The target is a barstar (barnase inhibitor) domain-containing protein from Hymenobacter.

Target sequence: MALDVYWKNYQTASKLGSIEIDTPLENLLYDFGQQVGFPVDPYGSTRLYPTQWERLIVMADSSGFPTQQLRHIQAAIPADQPQGILILEGD

Starting minibinder sequence: SEMTEEDELAALTNKLISENMDEFKKALKAKGGSSDSDEDIEDEIQMKAWVIVVENGAKTAEEIIAYILA

Here is the predicted structure of the unmutated complex.
Amino acid sequence: MALDVYWKNYQTASKLGSIEIDTPLENLLYDFGQQVGFPVDPYGSTRLYPTQWERLIVMADSSGFPTQQLRHIQAAIPADQPQGILILEGD
Amino acid sequence: SEMTEEDELAALTNKLISENMDEFKKALKAKGGSSDSDEDIEDEIQMKAWVIVVENGAKTAEEIIAYILA
């Protein structure tokens, strides 16, 4: 079961990567939602701004959640695309 | 670590969208007459609202609607 992460702007849409949905990720996303003020359902659809993805990485790092895949997804965001969003899709 | 100003603007924007999505859709459709799916319209609102909040300083749904209609 995977949480798929897409990038979308006015011109393009592309898949940035995926993260396995497991209890650690569910806990991280629950804590993230509490911090940012809206729930993130790992089995639903969520829209995030790039700054919120950065916040997620900071929280993962602080809680000992492995950040390698989160950082890989961040690095895949096209440069010079200030008006795009990340779309998180769970099954 | 502590929330940054950008974190707070993103949270404000998501909150305003969550509470006002139908009105934002109505404004966008009235201005441009979009033929895209509801999902595409919602994605566009997400992208536009961020710019309006960050670059134009909007703090309320009414302000965001005014910028959409301008």
């Amino acid at each position: 079961m995977a949480l798929d992460v897409y990038w979308k702007n006015y011109q393009t849409a592309s898949k940035l990567g995926s993260i396995e949905i497991d209890t650690p990720l569910e806990n991280l996303l629950y804590d993230f939602g509490q911090q940012v003020g809206f729930p993130v359902d790992p089995y639903g659809s969520t829209r995030l701004y790039p700054t919120q993805w950065e916040r997620l990485i900071v929280m993962a790092d602080s809680s000992g959640f492995p950040t390698q895949q989160l950082r890989h997804i961040q690095a895949a965001i096209p440069a010079d695309q200030p008006q795009g969003i990340l779309i998180l899709e769970g099954d | 670590s502590e929330m940054t100003e950008e974190d707070e603007l993103a949270a404000l924007t998501n909150k305003l969208i969550s509470e006002n999505m139908d009105e934002f859709k109505k404004a966008l459709k009235a201005k441009g007459g979009s033929s895209d799916s509801d999902e595409d319209i919602e994605d566009e609102i997400q992208m536009k609202a961020w710019v309006i909040v960050v670059e134009n300083g909007a703090k309320t749904a009414e302000e965001i609607i005014a910028y959409i209609l301008a």

Every structure and outcome here is a computer prediction, not a laboratory measurement.

## Step 1: E42→D and W50→F

Would swapping E42→D and W50→F in the binder's second helix disrupt predicted binding?

Result: No, it looks undisturbed. F50 rests against target Y49 as W50 did, while the shorter D42 gives up E42's salt bridge to target R47. Binder A10 also gains contact with Y49. With no clear advantage, the starting design remains the baseline, the design on which each new swap is made.

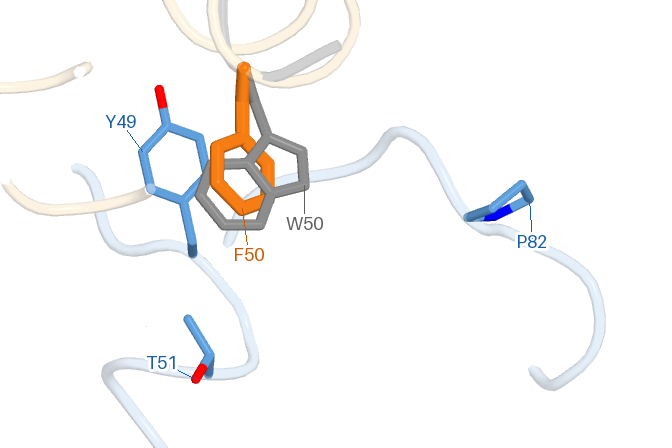
W50→F beside target Y49, T51 and P82, with the old side chain gray, the new one orange and target residues blue. Dashes in these pictures mark polar contacts in a single prediction; some don't hold up in repeat predictions, and the text doesn't count them.

## Step 2: A10→E and E42→Y

Do A10→E and E42→Y help or harm the binder's predicted binding?

Result: They harm it greatly, and the model cannot place the binder with confidence. In the baseline, A10 in the first helix sits against target Q52, and E42 pairs with target R47. Crowding at position 10 or the lost charge at 42 could be responsible. Neither swap is kept.

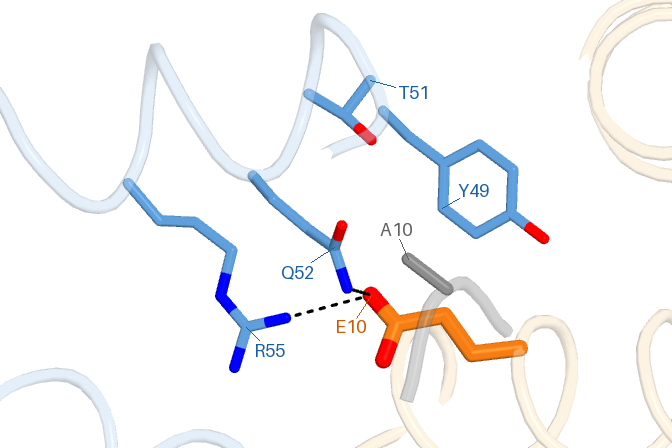
A10→E with target Y49, T51, Q52 and R55.

## Step 3: N14→W and D40→Q

Do N14→W and D40→Q bring about stronger predicted binding than the baseline's?

Result: No, it weakens. In the first helix, N14 touches target F38 and hydrogen-bonds to target Q52. W14 keeps F38 and reaches Y49 and the backbone of R47, but loses the Q52 bond. In the second helix, neutral Q40 cannot replace D40's salt bridge to target K8. The new contacts apparently fail to repay the lost polar ones, and the baseline stands.

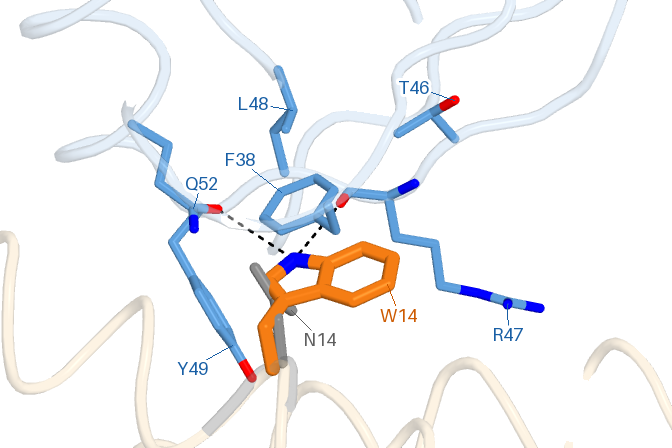
N14→W among target F38, R47, Y49 and Q52.

## Step 4: E42→D and M47→A

True or false: with E42→D and M47→A, the binder is predicted to bind less well than the baseline.

Result: True, far less well, and no reliable bound arrangement emerges. Binder M47, in the second helix, normally nestles among target N9, Y10, G84 and I85. Alanine would leave much of that space empty. Since E42→D was tolerated in step 1, M47→A is the likelier cause, though it is not tested alone. Both swaps are dropped.

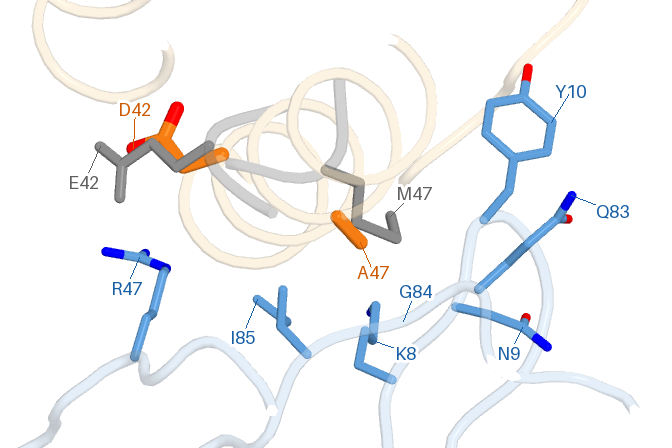
M47→A and E42→D with target N9, Y10, R47, G84 and I85.

## Step 5: E42→D

Relative to the baseline, is E42→D alone predicted to give a tighter or a looser binder?

Result: Looser. Aspartate keeps the negative charge but is one carbon shorter, and it only grazes target R47 where glutamate formed a salt bridge. Binder E39 is no longer close to the like-charged target E89, but any relief seems insufficient. Reach appears to matter as well as charge, and E42 stays.

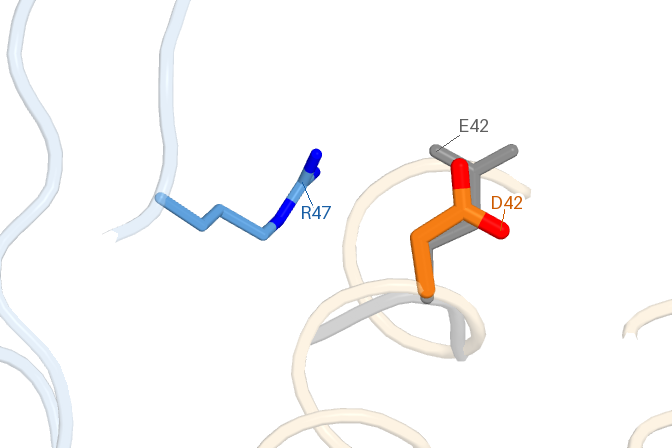
E42→D next to target R47.

## Step 6: S1→R

Say we engineer S1→R into the binder's opening loop. Is a gain, a loss or no real change in binding expected?

Result: A loss. S1 hydrogen-bonds to target R55 through both its backbone and its side chain, whereas R1 makes hardly any contact. Repulsion between the two positive arginines is a plausible reason. The baseline keeps S1.

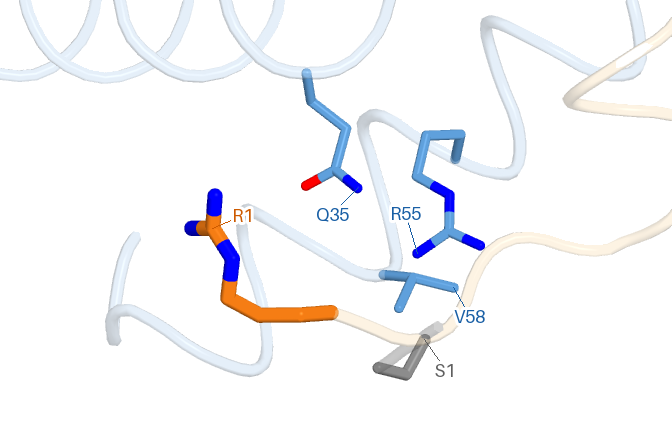
S1→R near target Q35, R55 and V58.

## Step 7: A11→P

Would A11→P in the binder's first helix disrupt predicted binding?

Result: Yes, severely. A11 only brushes target V36 and Q52, and P11 still brushes V36, so little direct contact is at stake. Farther away, however, binder S1 and E2 lose hydrogen bonds to target R55. Proline lacks the backbone NH that a helix needs, so it probably distorts this helix and shifts the loop before it. A11 stays.

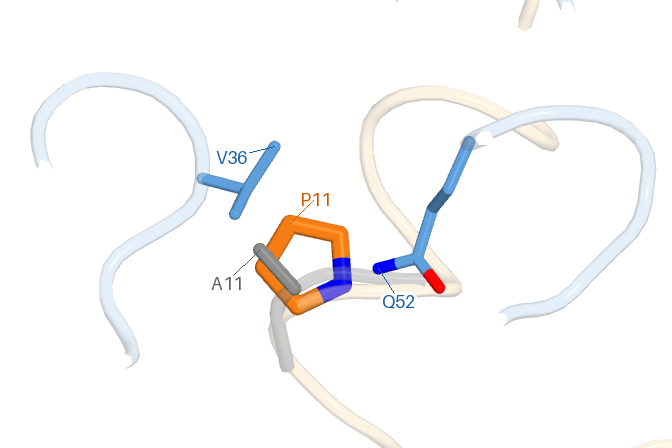
A11→P beside target V36 and Q52.

## Step 8: I17→W and M47→Y

Do I17→W and M47→Y help or harm the binder in the prediction?

Result: They harm it badly, leaving its position on the target uncertain. I17, in the first helix, has only glancing contact with target Y49, while M47 fits against target N9, Y10, G84 and I85. A rigid tyrosine may not fit where flexible methionine does, but the bulky tryptophan could also be at fault. The baseline is unchanged.

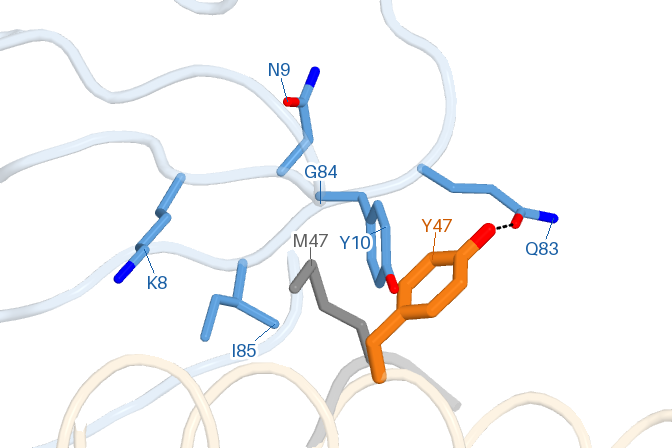
M47→Y among target N9, Y10, G84 and I85.

## Step 9: I17→L and V51→W

Do I17→L and V51→W strengthen the binder's modelled binding?

Result: No, it roughly matches the baseline. L17 skims target Y49 as isoleucine did. In the second helix, W51 leans on target Q83 as valine did, finding no new partner for its large ring. Binder E6 gains a hydrogen bond to target T51 but also nears the like-charged E54. Neither swap is carried forward.

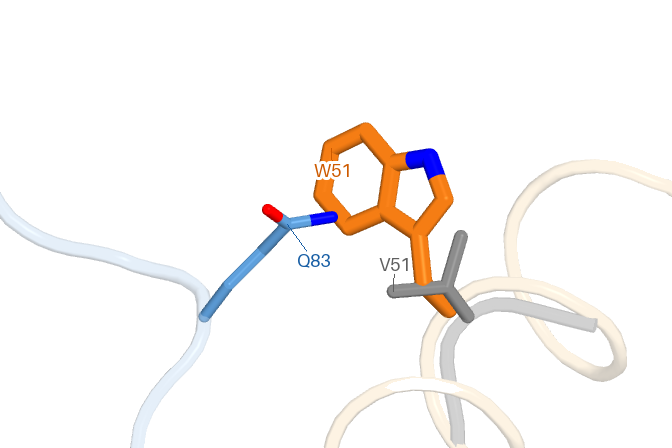
V51→W against target Q83.

## Step 10: E42→L

True or false: with E42→L, the binder is no longer expected to bind as well as the baseline.

Result: True. Predicted binding is far poorer, with no trustworthy placement of the binder. Leucine has no charge with which to pair with target R47. Aspartate did less damage, which suggests that a negative charge here is useful even without a full salt bridge. E42 stays.

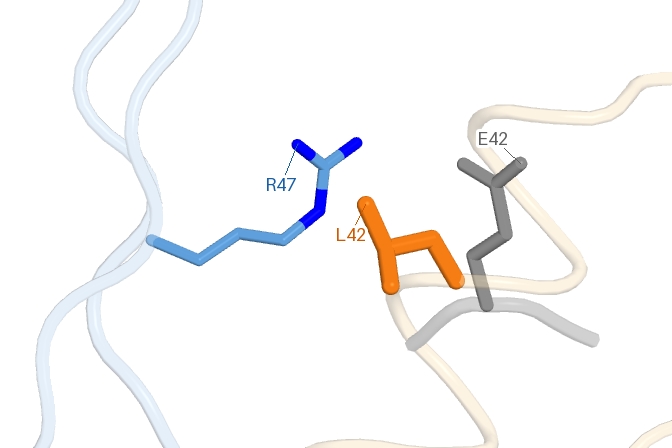
E42→L next to target R47.

## Step 11: M3→F and D7→E

With M3→F and D7→E, is the binder predicted to be tighter or looser than the baseline?

Result: Tighter. In the opening loop, F3 keeps methionine's contact with target Q35 and also lies against R55. In the first helix, the longer E7 preserves the salt bridge to R55 and adds packing against R55 and target T51. Binder S1 loses a hydrogen bond to R55, and binder E39 no longer sits close to target E89.

Closer packing around R55 may explain the gain, though this step cannot divide the credit. Both swaps enter the new baseline.

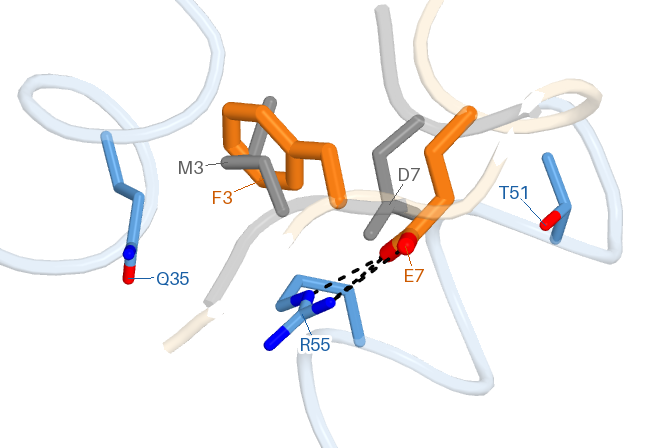
D7→E and M3→F with target Q35, T51 and R55.

## Step 12: A10→H

Say we put A10→H into the binder. Does the model give a gain, a loss or no real change in binding?

Result: A large loss. H10 keeps the contacts that A10 makes in this baseline, with target Y49 and Q52, and adds packing and a hydrogen bond to T51. But binder E7 stops packing against T51 and R55, and binder V51 leaves target Q83. The larger side chain seems to wedge the partners apart, so A10 stays.

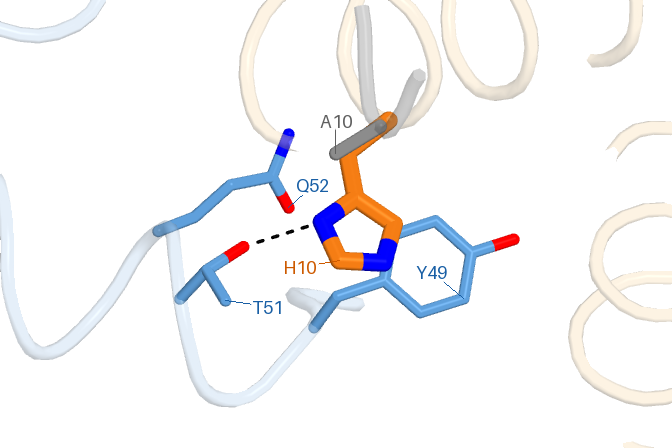
A10→H among target Y49, T51 and Q52.

## Step 13: E39→D

Would E39→D in the binder's second helix disrupt modelled binding?

Result: No, it is about the same. Both residues make a backbone hydrogen bond with target R47, which may be why side-chain length matters little here. The baseline keeps E39.

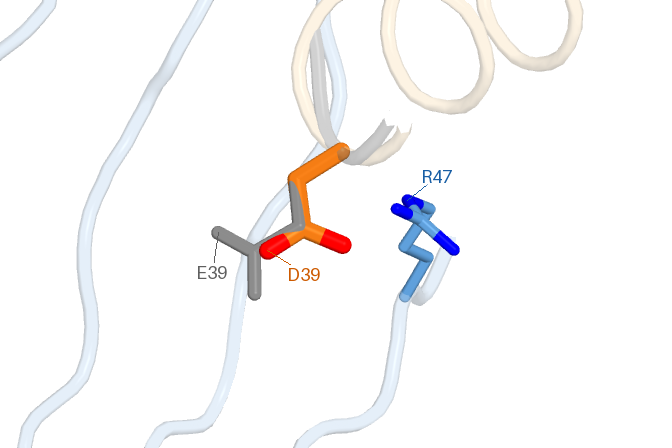
E39→D next to target R47.

## Step 14: A10→G and E44→R

Are A10→G and E44→R predicted to help or harm the binder's binding?

Result: They harm it greatly. Without alanine's methyl group, G10 scarcely reaches target Y49 and Q52, and glycine also tends to destabilize helices. In the second helix, R44 rests on target Y10 as E44 did, but with the opposite charge. Binder E39 comes close to target E89 again. Either swap could contribute, and neither is kept.

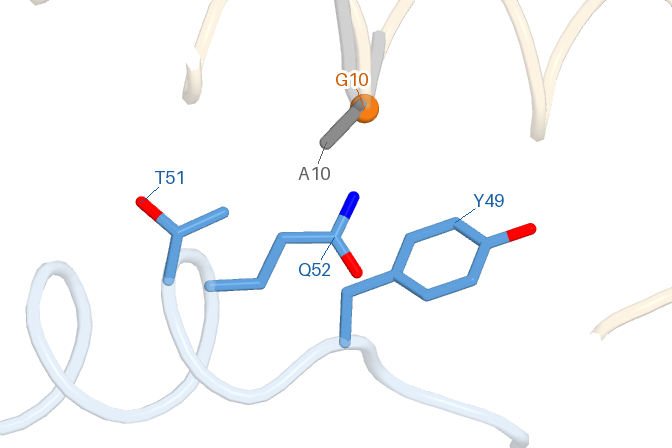
A10→G with target Y49, T51 and Q52.

## Step 15: F3→M and E42→D

Do F3→M and E42→D give the binder stronger predicted binding than the baseline?

Result: No, the two designs are about level. M3 makes only faint contact with target Q35 and R55, and D42 again falls short of target R47. These contacts do not explain why the outcome holds steady. It does hint that the retained E7 matters more than F3 to the gain in step 11. The baseline keeps F3 and E42.

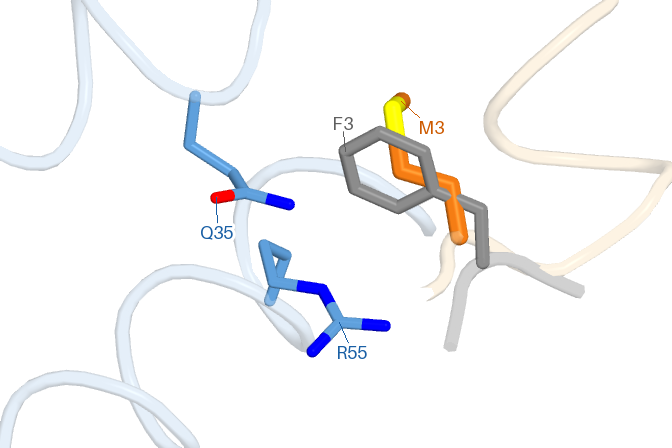
F3→M beside target Q35 and R55.

## Step 16: N14→I and W50→V

True or false: with N14→I and W50→V, the binder's expected binding falls below the baseline's.

Result: True, by a wide margin. I14 touches target F38 and Y49 but cannot hydrogen-bond to Q52. V50 still meets Y49, with much less surface than tryptophan offers. Binder Q46 trades a hydrogen bond to Y49 for one to the target's R47 backbone, and binder V51 loses target Q83. The lost Q52 bond and the missing ring are both suspects, and both swaps are dropped.

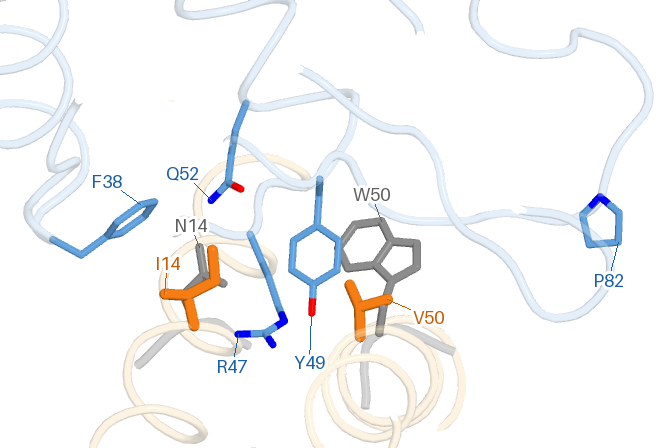
N14→I and W50→V with target F38, Y49 and Q52.

## Step 17: Q46→F

Relative to the baseline, is the Q46→F variant predicted to be a tighter or a looser binder?

Result: Tighter. In the binder's second helix, Q46 lies against target R47, Y49 and I85. F46 keeps those neighbors and the backbone hydrogen bond to Y49, giving up only the side-chain hydrogen bond. An aromatic ring probably suits this spot, lined by tyrosine, isoleucine and arginine's carbon chain, better than a polar amide does. The swap is kept.

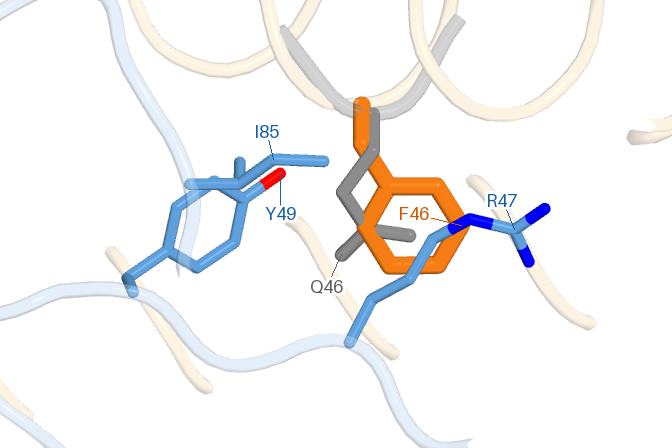
Q46→F among target R47, Y49 and I85.

## What this target wants

The best design combines M3→F, D7→E and Q46→F. It is predicted to bind far better than the starting design, and its interface is modelled with confidence.

Final sequence: SEFTEEEELAALTNKLISENMDEFKKALKAKGGSSDSDEDIEDEIFMKAWVIVVENGAKTAEEIIAYILA

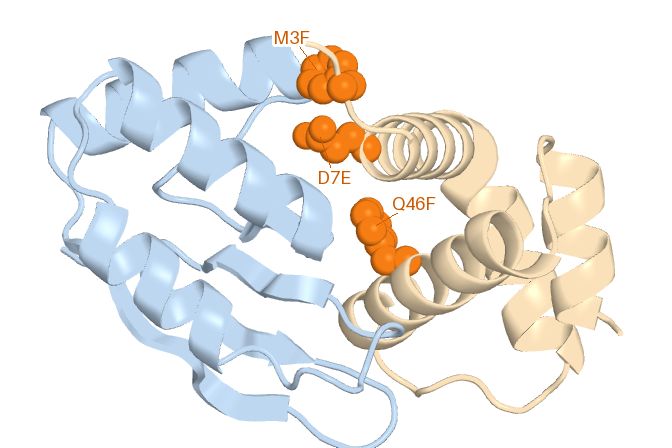
The final complex, with the target pale blue, the binder pale orange and the side chains that differ from the start as orange spheres.

The predictions favor acidic binder residues facing the target's positive charges: E7 at R55, E42 and D43 at R47, and D40 and D43 at K8. Glutamate's reach looks useful at 7 and 42, although aspartate at 42 is tolerated in some combinations.

They also favor nonpolar packing in the second helix, with F46 against target R47, Y49 and I85, an aromatic residue at 50 against Y49, and M47 against N9, Y10, G84 and I85. In the first helix, they favor a small alanine at 10 and N14 hydrogen-bonded to target Q52, though the evidence for positions 14, 47 and 50 comes only from paired swaps. Binder positions 3, 39 and 51 appear more forgiving.

The predictions argue against bulk at binder position 10, proline at 11, arginine at 1 and an uncharged side chain at 42. A new contact is not enough if it displaces those that already hold the interface together.